The starting design was a 91-residue minibinder with several strands linked by loops, and it had no well-defined way of sitting on its target, a DUF4298 domain-containing protein from Bacteroidota.

Target sequence: MSKEKEILEIERIKESLEYHFDKYKEYKSDAKNASRKKDRDRASDNMVTHAKFIENELYNPLVNSTISNGGQFQFESFWRYVESDLPDYLSKIEALLDQQKSEEEEKKD

Starting binder sequence: MYEIIQEGNFLTLYPAELEVDEDDGRVRLIKVLIRPDFDSDPENPTYSLFVFDSWKDEDSDPSNAIFGDELLRVDGLTLEEALALAKEILQ

A model of the two together, with the target as the first chain:
């Protein structure tokens, strides 16, 4: 895979993580605030679903080594730790993108 | 007076006795999470402590209670410091 294609895929991953994190937080608010248990349970299921989409993206080899080297990512239970961990992972992915783009620009000299 | 659940290097602490005193059949609880800092040196590890305003339904396992709003985050603790703070918070 070319470096340019890798940069585009890492950008896609970052956007996907941000989207699913936003949805996770929306459903968390619903799970906290809904008056009926049925509605709270549905919201909680949706939270877990979005957390699992996040987890799946973090397994992608283009970002996983950056996260694994710097973090204590717990793949089996990540849905419980999304809020404590994902902001830090996003920061690391942003730094990875900046590094990759800088290396690509040096090639274009 | 508190339970400790360990999952890998993560520790979760919460009150051992929980009261169902919400009109909607829910239990509110403080959950304390202790995890290693992402950038810490493995030979000199530091930990972050988080405090969450959490909740669960009456029938749900407390270990699965939703991590609610973050009330506190303290980074750069030794494990001993993090455990001591957790116990003070849950006192």
């Amino acid at each position: 895979m070319s470096k340019e294609k890798e940069i585009l895929e890492i950008e896609r991953i970052k956007e996907s993580l941000e989207y699913h994190f936003d949805k996770y937080k929306e459903y968390k608010s619903d799970a906290k605030n809904a008056s009926r248990k049925k509605d709270r349970d549905r919201a909680s299921d949706n939270m877990v679903t979005h957390a699992k989409f996040i987890e799946n993206e973090l397994y992608n080899p283009l970002v996983n080594s950056t996260i694994s080297n710097g973090g204590q990512f717990q793949f089996e239970s990540f849905w419980r730790y999304v809020e404590s961990d994902l902001p830090d992972y996003l920061s690391k992915i942003e730094a990875l993108l900046d590094q990759q783009k800088s290396e690509e620009e040096e090639k274009k000299d | 007076m508190y339970e400790i659940i360990q999952e890998g290097n993560f520790l979760t602490l919460y009150p051992a006795e929980l009261e169902v005193d919400e009109d909607d059949g829910r239990v509110r609880l403080i959950k304390v999470l202790i995890r290693p800092d992402f950038d810490s040196d493995p030979e000199n590890p530091t930990y972050s402590l988080f405090v969450f305003d959490s909740w669960k339904d009456e029938d749900s396992d407390p270990s699965n209670a939703i991590f609610g709003d973050e009330l506190l985050r303290v980074d750069g603790l030794t494990l001993e410091e993090a455990l001591a703070l957790a116990k003070e918070i849950l006192q």

All structures and binding effects described here were computed, and none was measured. Each candidate was made from the running best, initially the starting design, and compared with it.

The first candidate changed L to N at position 33, in the binder's third strand, and was predicted to be harmless but no help. The new amide lay against target Y81 and formed a hydrogen bond with it. Because the starting design had no reliable placement, there were no leucine contacts to weigh these against, and the replacement was not kept.

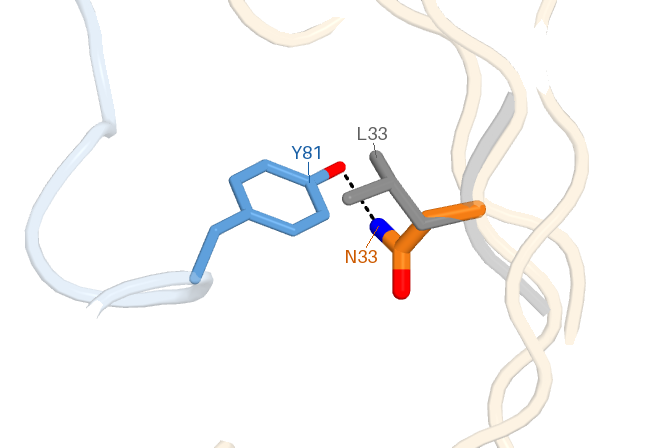
L to N at binder position 33 with target Y81, the old binder laid onto the new pose; in close-ups the old side chain is gray, the new one orange and target residues blue. In every panel, a dashed line is a polar contact in that particular model; a bond that most other predictions lack is treated as absent in the text.

Pairing F to L at position 10, in the second strand, with F to W at position 50, in the fourth, decreased predicted affinity. One replacement removed an aromatic ring and the other enlarged one. The binder's placement was uncertain both before and after, and the loss could not be assigned to either change.

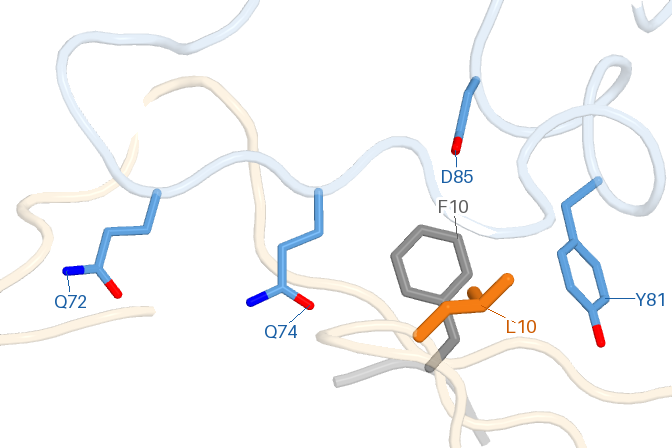
F to L at binder position 10, with target Q72, Q74, Y81 and D85.

The next candidate combined F to A at loop position 38 with I to V at position 66, in the fifth strand, and the modelled interface deteriorated. Both replacements trimmed hydrophobic side chains, which may have left less surface to bury, but there was no dependable pose in which to check this.

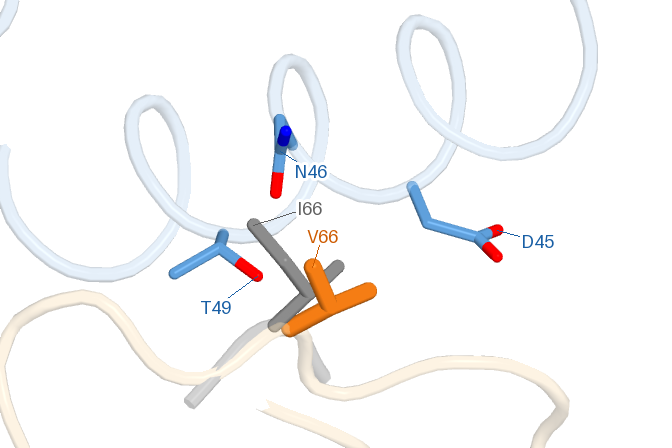
I to V at binder position 66, the old binder laid onto the new pose, with target D45, N46 and T49.

Changing E to M at position 7, in the first strand, together with I to S at position 66 was predicted to be harmful. The first exchanged a carboxylate for a flexible nonpolar chain, and the second a branched hydrocarbon for a small hydroxyl-bearing group. The binder remained unsettled on the target, and the two effects could not be separated.

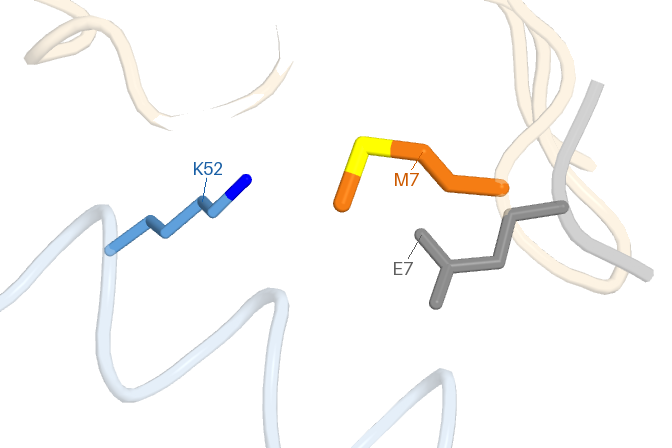
E to M at binder position 7, the old binder laid onto the new pose, with target K52.

With R to H at position 35 and P to H at position 36, neighbours in the third strand, predicted affinity decreased. Two imidazole rings took the place of a long cationic side chain and a residue that restricts the backbone. Either loss might have mattered, but no trustworthy contacts were available to tell.

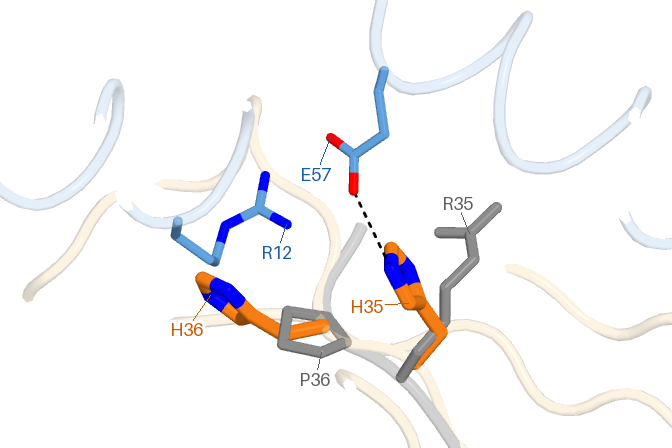
R to H at binder position 35 and P to H at position 36, the old binder laid onto the new pose, with target R12 and E57.

A candidate carrying D to W at position 57, in the fourth strand, and I to N at position 66 was predicted to be harmful, and its pose was unresolved. All three candidates that gave up binder I66 had now fared poorly. This hinted at a use for the isoleucine, although each had carried a second replacement that could have been responsible.

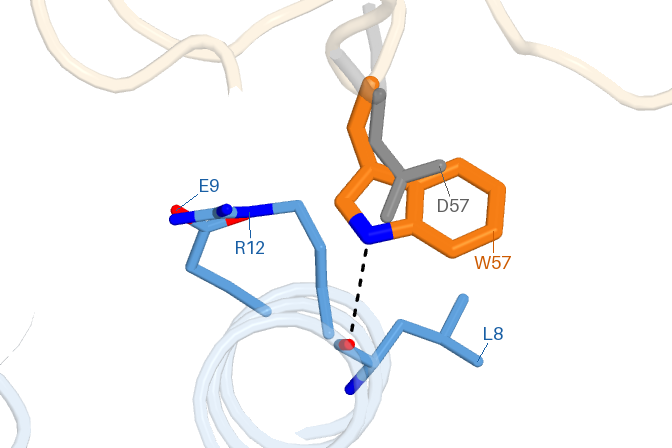
D to W at binder position 57, the old binder laid onto the new pose, with target L8, E9 and R12.

The single replacement of F to S at position 38 decreased predicted affinity. Here the cost could be traced to the loop position itself. A large nonpolar ring seemed to suit it better than a small polar group, though neither design was placed firmly enough to reveal a partner on the target.

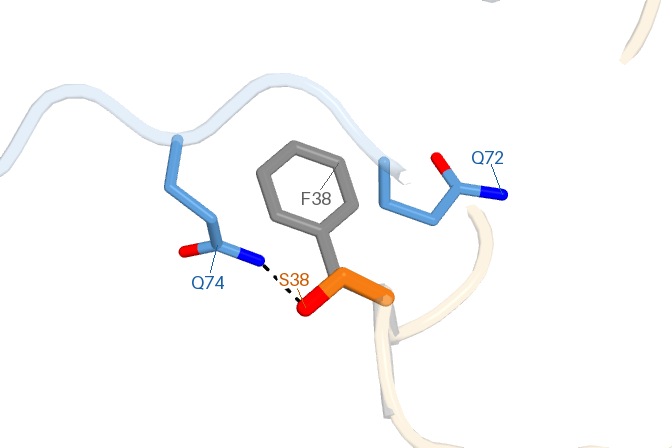
F to S at binder position 38, the old binder laid onto the new pose, with target Q72 and Q74.

After a change of G to M at position 8, in the loop between the first two strands, the modelled interface deteriorated. No reliable contacts accounted for this. Glycine allows backbone angles that other residues adopt with difficulty, so methionine may have strained the turn.

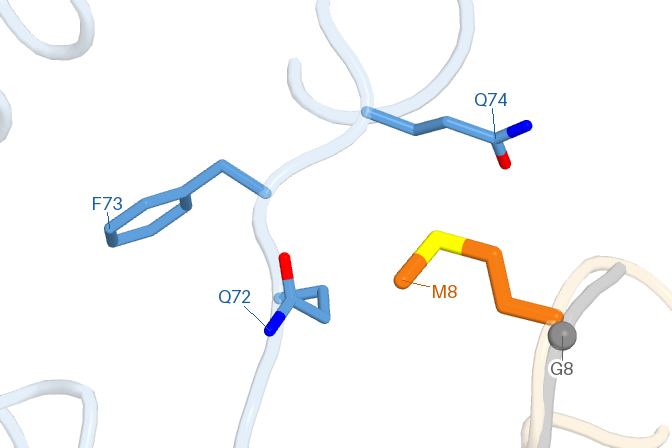
G to M at binder position 8, with target Q72, F73 and Q74.

In the fifth strand, G to K at position 68 was predicted to be harmful. Lysine added bulk and positive charge where there had been no side chain. With the binder's location still in doubt, it was unclear which property was at fault.

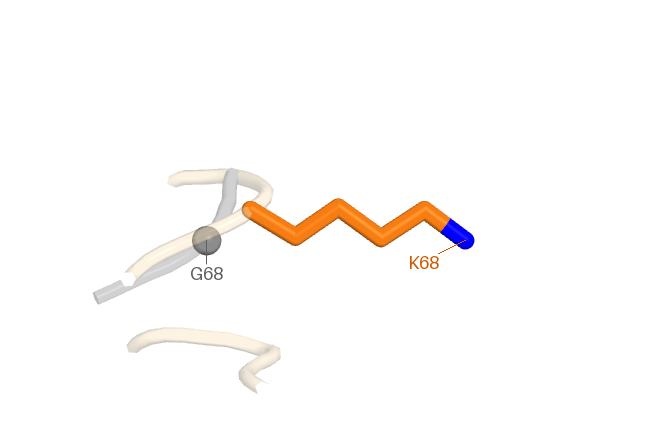
G to K at binder position 68, the old binder laid onto the new pose, with no target residue close enough to draw.

One residue earlier, F to L at position 67 decreased predicted affinity. Leucine preserved the hydrophobic character, so the size or flat shape of the ring may have counted. That inference rested on chemistry alone, since no definite pose emerged.

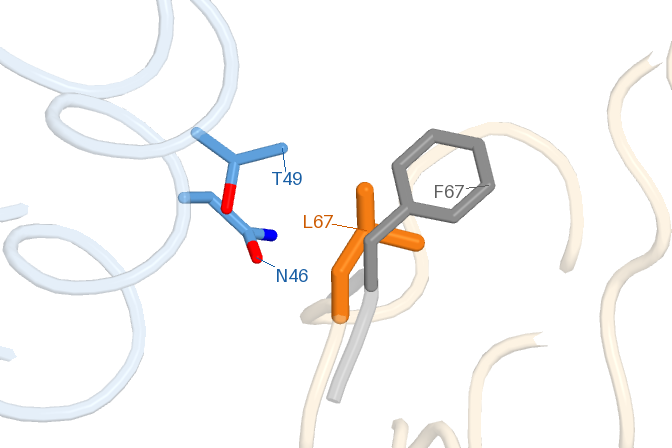
F to L at binder position 67, the old binder laid onto the new pose, with target N46 and T49.

In the third strand, R to Y at position 28 was predicted to be helpful. The binder now took up a defined position on the target, yet the tyrosine made no consistent contact with it, so direct contacts did not explain the gain. Removing a positive charge may have eased the approach to a surface rich in lysine and arginine, or tyrosine may have steadied the strand. This candidate became the running best, and binder Y28 was carried forward.

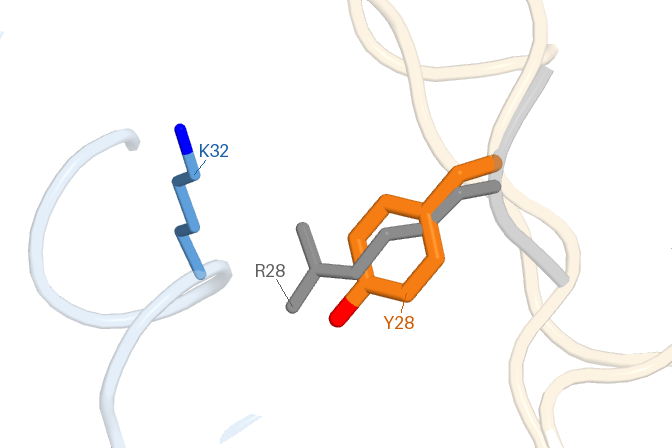
R to Y at binder position 28, with target K32.

Nearby in the same strand, R to A at position 26 decreased predicted affinity sharply. In the running best, the arginine had formed hydrogen bonds to the backbone of target A31 and K32 and rested against K32, despite lying near the like charge of target R40. Alanine had neither the reach nor the side-chain donors for this, and the defined pose was lost. The bonds apparently outweighed any repulsion.

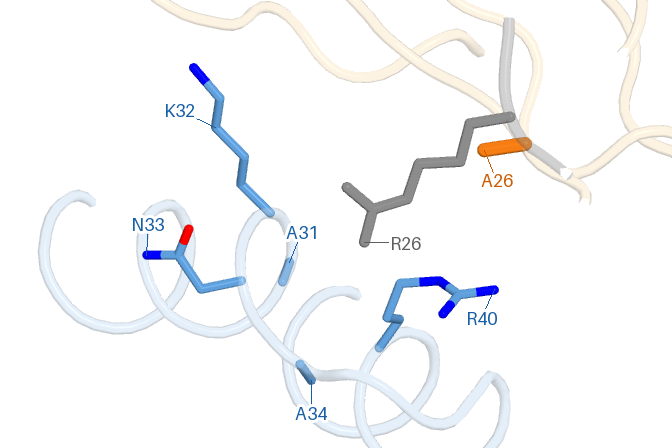
R to A at binder position 26, with target A31, K32, N33, A34 and R40.

Tried on its own, D to W at position 57 was predicted to be very harmful. The aspartate had formed a salt bridge with target K37 while sitting close to the similarly charged target D41. With tryptophan the binder could no longer be placed reliably, perhaps because the charge pair was gone or because a bulky indole fitted poorly into this polar patch.

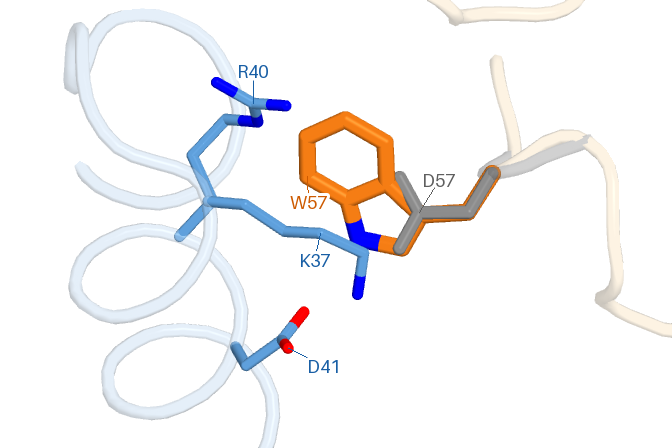
D to W at binder position 57, the candidate laid onto the earlier design's pose, with target K37, R40 and D41.

When R to N at position 35 was combined with F to K at position 38, the modelled interface deteriorated severely. Binder R35 had made salt bridges with target D85 and D88 and a hydrogen bond to the backbone of target S84, while binder F38 had lain against target D88, Y89 and K92. The candidate had no settled pose. Neutral asparagine could not maintain the salt bridges, and lysine would have brought a positive charge near target K92, but their shares of the damage were unknown.

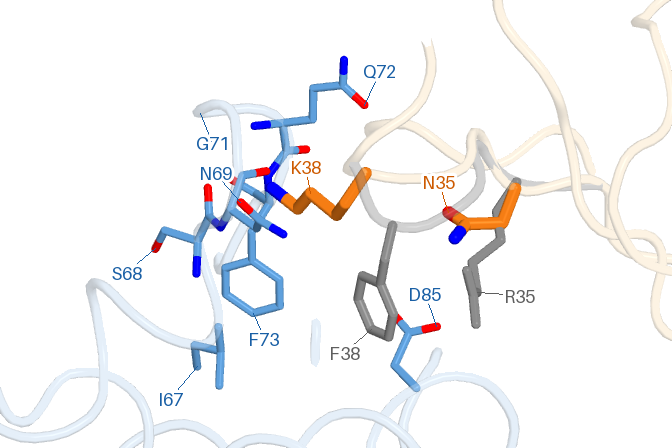
F to K at binder position 38 and R to N at position 35, the candidate laid onto the earlier design's pose, with target residues including N69, Q72, F73 and D85.

The replacement of G to F at position 8 greatly decreased predicted affinity. The glycine had only grazed target Q74, so little direct contact was at stake, yet the binder lost its defined placement. Together with the methionine result, this suggested that the loop needed glycine's flexibility or had no room for a large side chain.

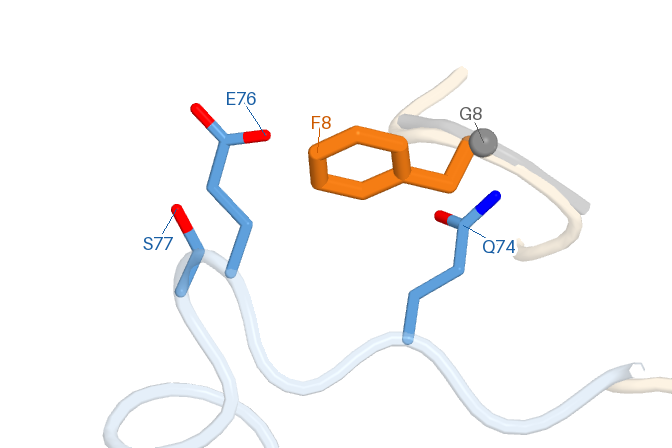
G to F at binder position 8, the candidate laid onto the earlier design's pose, with target Q74, E76 and S77.

The replacement of F to Y at position 10 greatly increased predicted affinity. Phenylalanine had nestled against target Y81 and D85, and tyrosine preserved that packing while adding a hydrogen bond to D85. Elsewhere, binder F38 also came into contact with D85. The hydroxyl probably suited a site where an aromatic surface adjoined a carboxylate, since one side chain could then serve both. Binder Y10 joined Y28 in the running best.

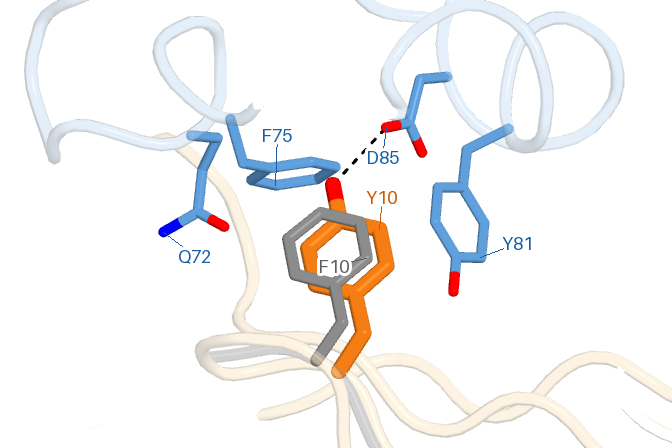
F to Y at binder position 10, with target Q72, F75, Y81 and D85.

At the same site, Y to K at position 10 was predicted to be very harmful. The tyrosine's packing against target Y81 and D85 and its hydrogen bond to D85 gave way to an uncertain pose. Lysine could in principle have paired with the aspartate, so the result implied that an opposite charge was no substitute for a ring holding a donor in place.

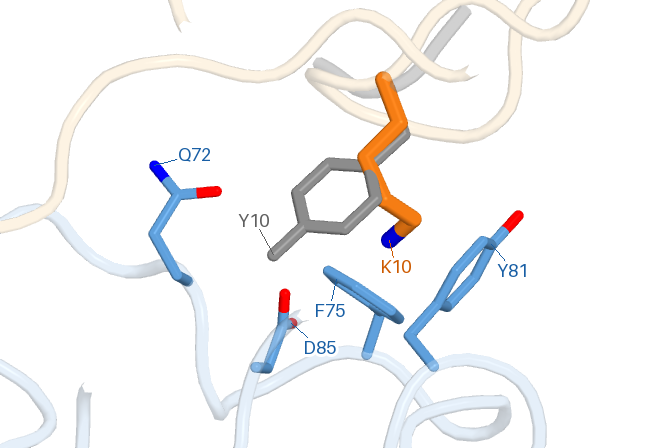
Y to K at binder position 10, the candidate laid onto the earlier design's pose, with target Q72, F75, Y81 and D85.

With K to A at position 31, in the third strand, and E to K at position 70, in the fifth, the modelled interface improved. Neither position touched the target consistently before or after, but contacts shifted elsewhere. Binder E7 now met target F75, binder I66 met target W79, and the backbone of binder A65 gained a hydrogen bond to target R80. In exchange, binder W55 left target K28, and binder N64 lost its hydrogen bond to R80. The benefit was presumably an indirect adjustment of how the binder sat, and neither replacement could be credited alone. Both entered the running best.

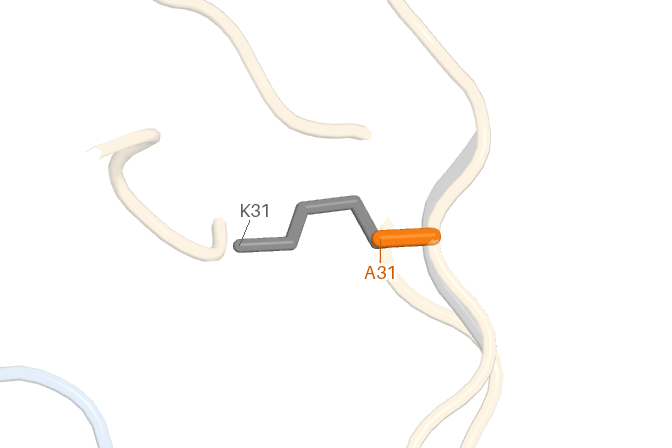
K to A at binder position 31, with no target residue close enough to draw.

Changing N to Q at loop position 64 left predicted affinity essentially unchanged. Both amides made only glancing contact with target W79 and R80, so the extra methylene seemed to reach nothing useful. The running best kept its asparagine.

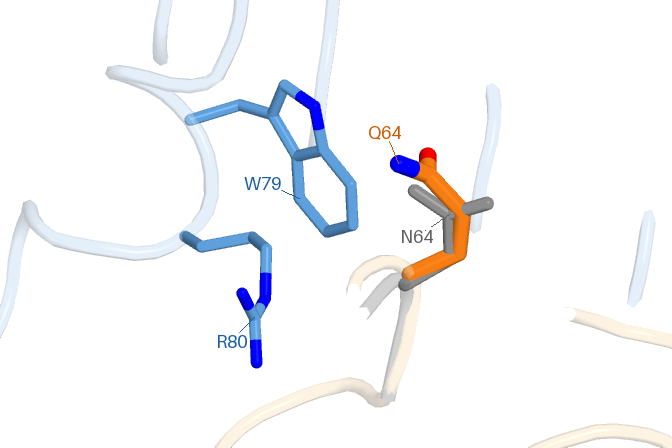
N to Q at binder position 64, with target W79 and R80.

The best design overall carried four replacements: F to Y at position 10, R to Y at position 28, K to A at position 31 and E to K at position 70. Its predicted affinity was far above that of the starting design, and its interface was modelled with confidence.

Final binder sequence: MYEIIQEGNYLTLYPAELEVDEDDGRVYLIAVLIRPDFDSDPENPTYSLFVFDSWKDEDSDPSNAIFGDKLLRVDGLTLEEALALAKEILQ

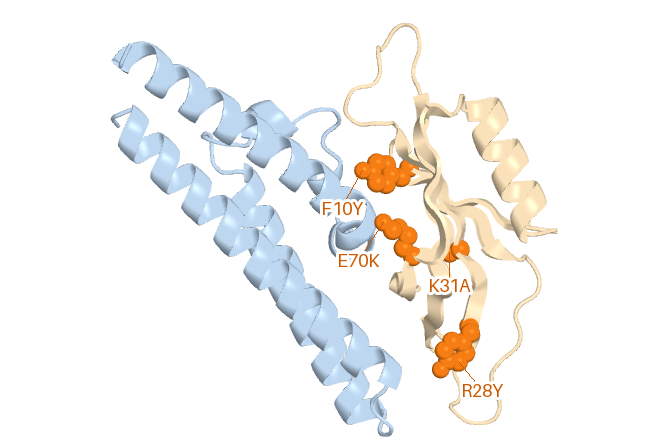
The whole final complex, with the target pale blue, the binder pale orange and the side chains that differ from the start as orange spheres.

Against this largely helical site, the predictions favored aromatic packing bordered by well-placed polar groups. The clearest preference was for tyrosine at binder position 10, which contacted target Q72, F75 and Y81 and hydrogen bonded to D85. Single replacements also supported arginine at position 26, reaching the backbone of target A31 and K32, and phenylalanine at positions 38 and 67, the former against a patch including target Y89 and K92 and the latter against target R80 and Y81. Aspartate was preferred to tryptophan at position 57, although its salt bridge was absent from the final model. Binder R35, paired with target D85 and D88, and binder I66, against target K28, M47 and W79, appeared to call for a cation and a hydrophobic side chain respectively, but were only ever changed alongside other residues.

Further support in the final model came from binder F50 and F52 against target S84, binder W55 against target A31 and K32, hydrogen bonds from binder E7 to target S77 and Y81, and salt bridges from binder D39 and R73 to target K92 and D88 respectively. The backbone between binder positions 63 and 68 also engaged target R80 and K28. Away from steady contact, the predictions favored tyrosine over arginine at position 28, and A31 with K70 as a pair. They argued against large side chains in place of the glycines at positions 8 and 68, against shortening R26 to alanine, and against exchanging the rings at positions 10, 38 and 67 for smaller or charged side chains.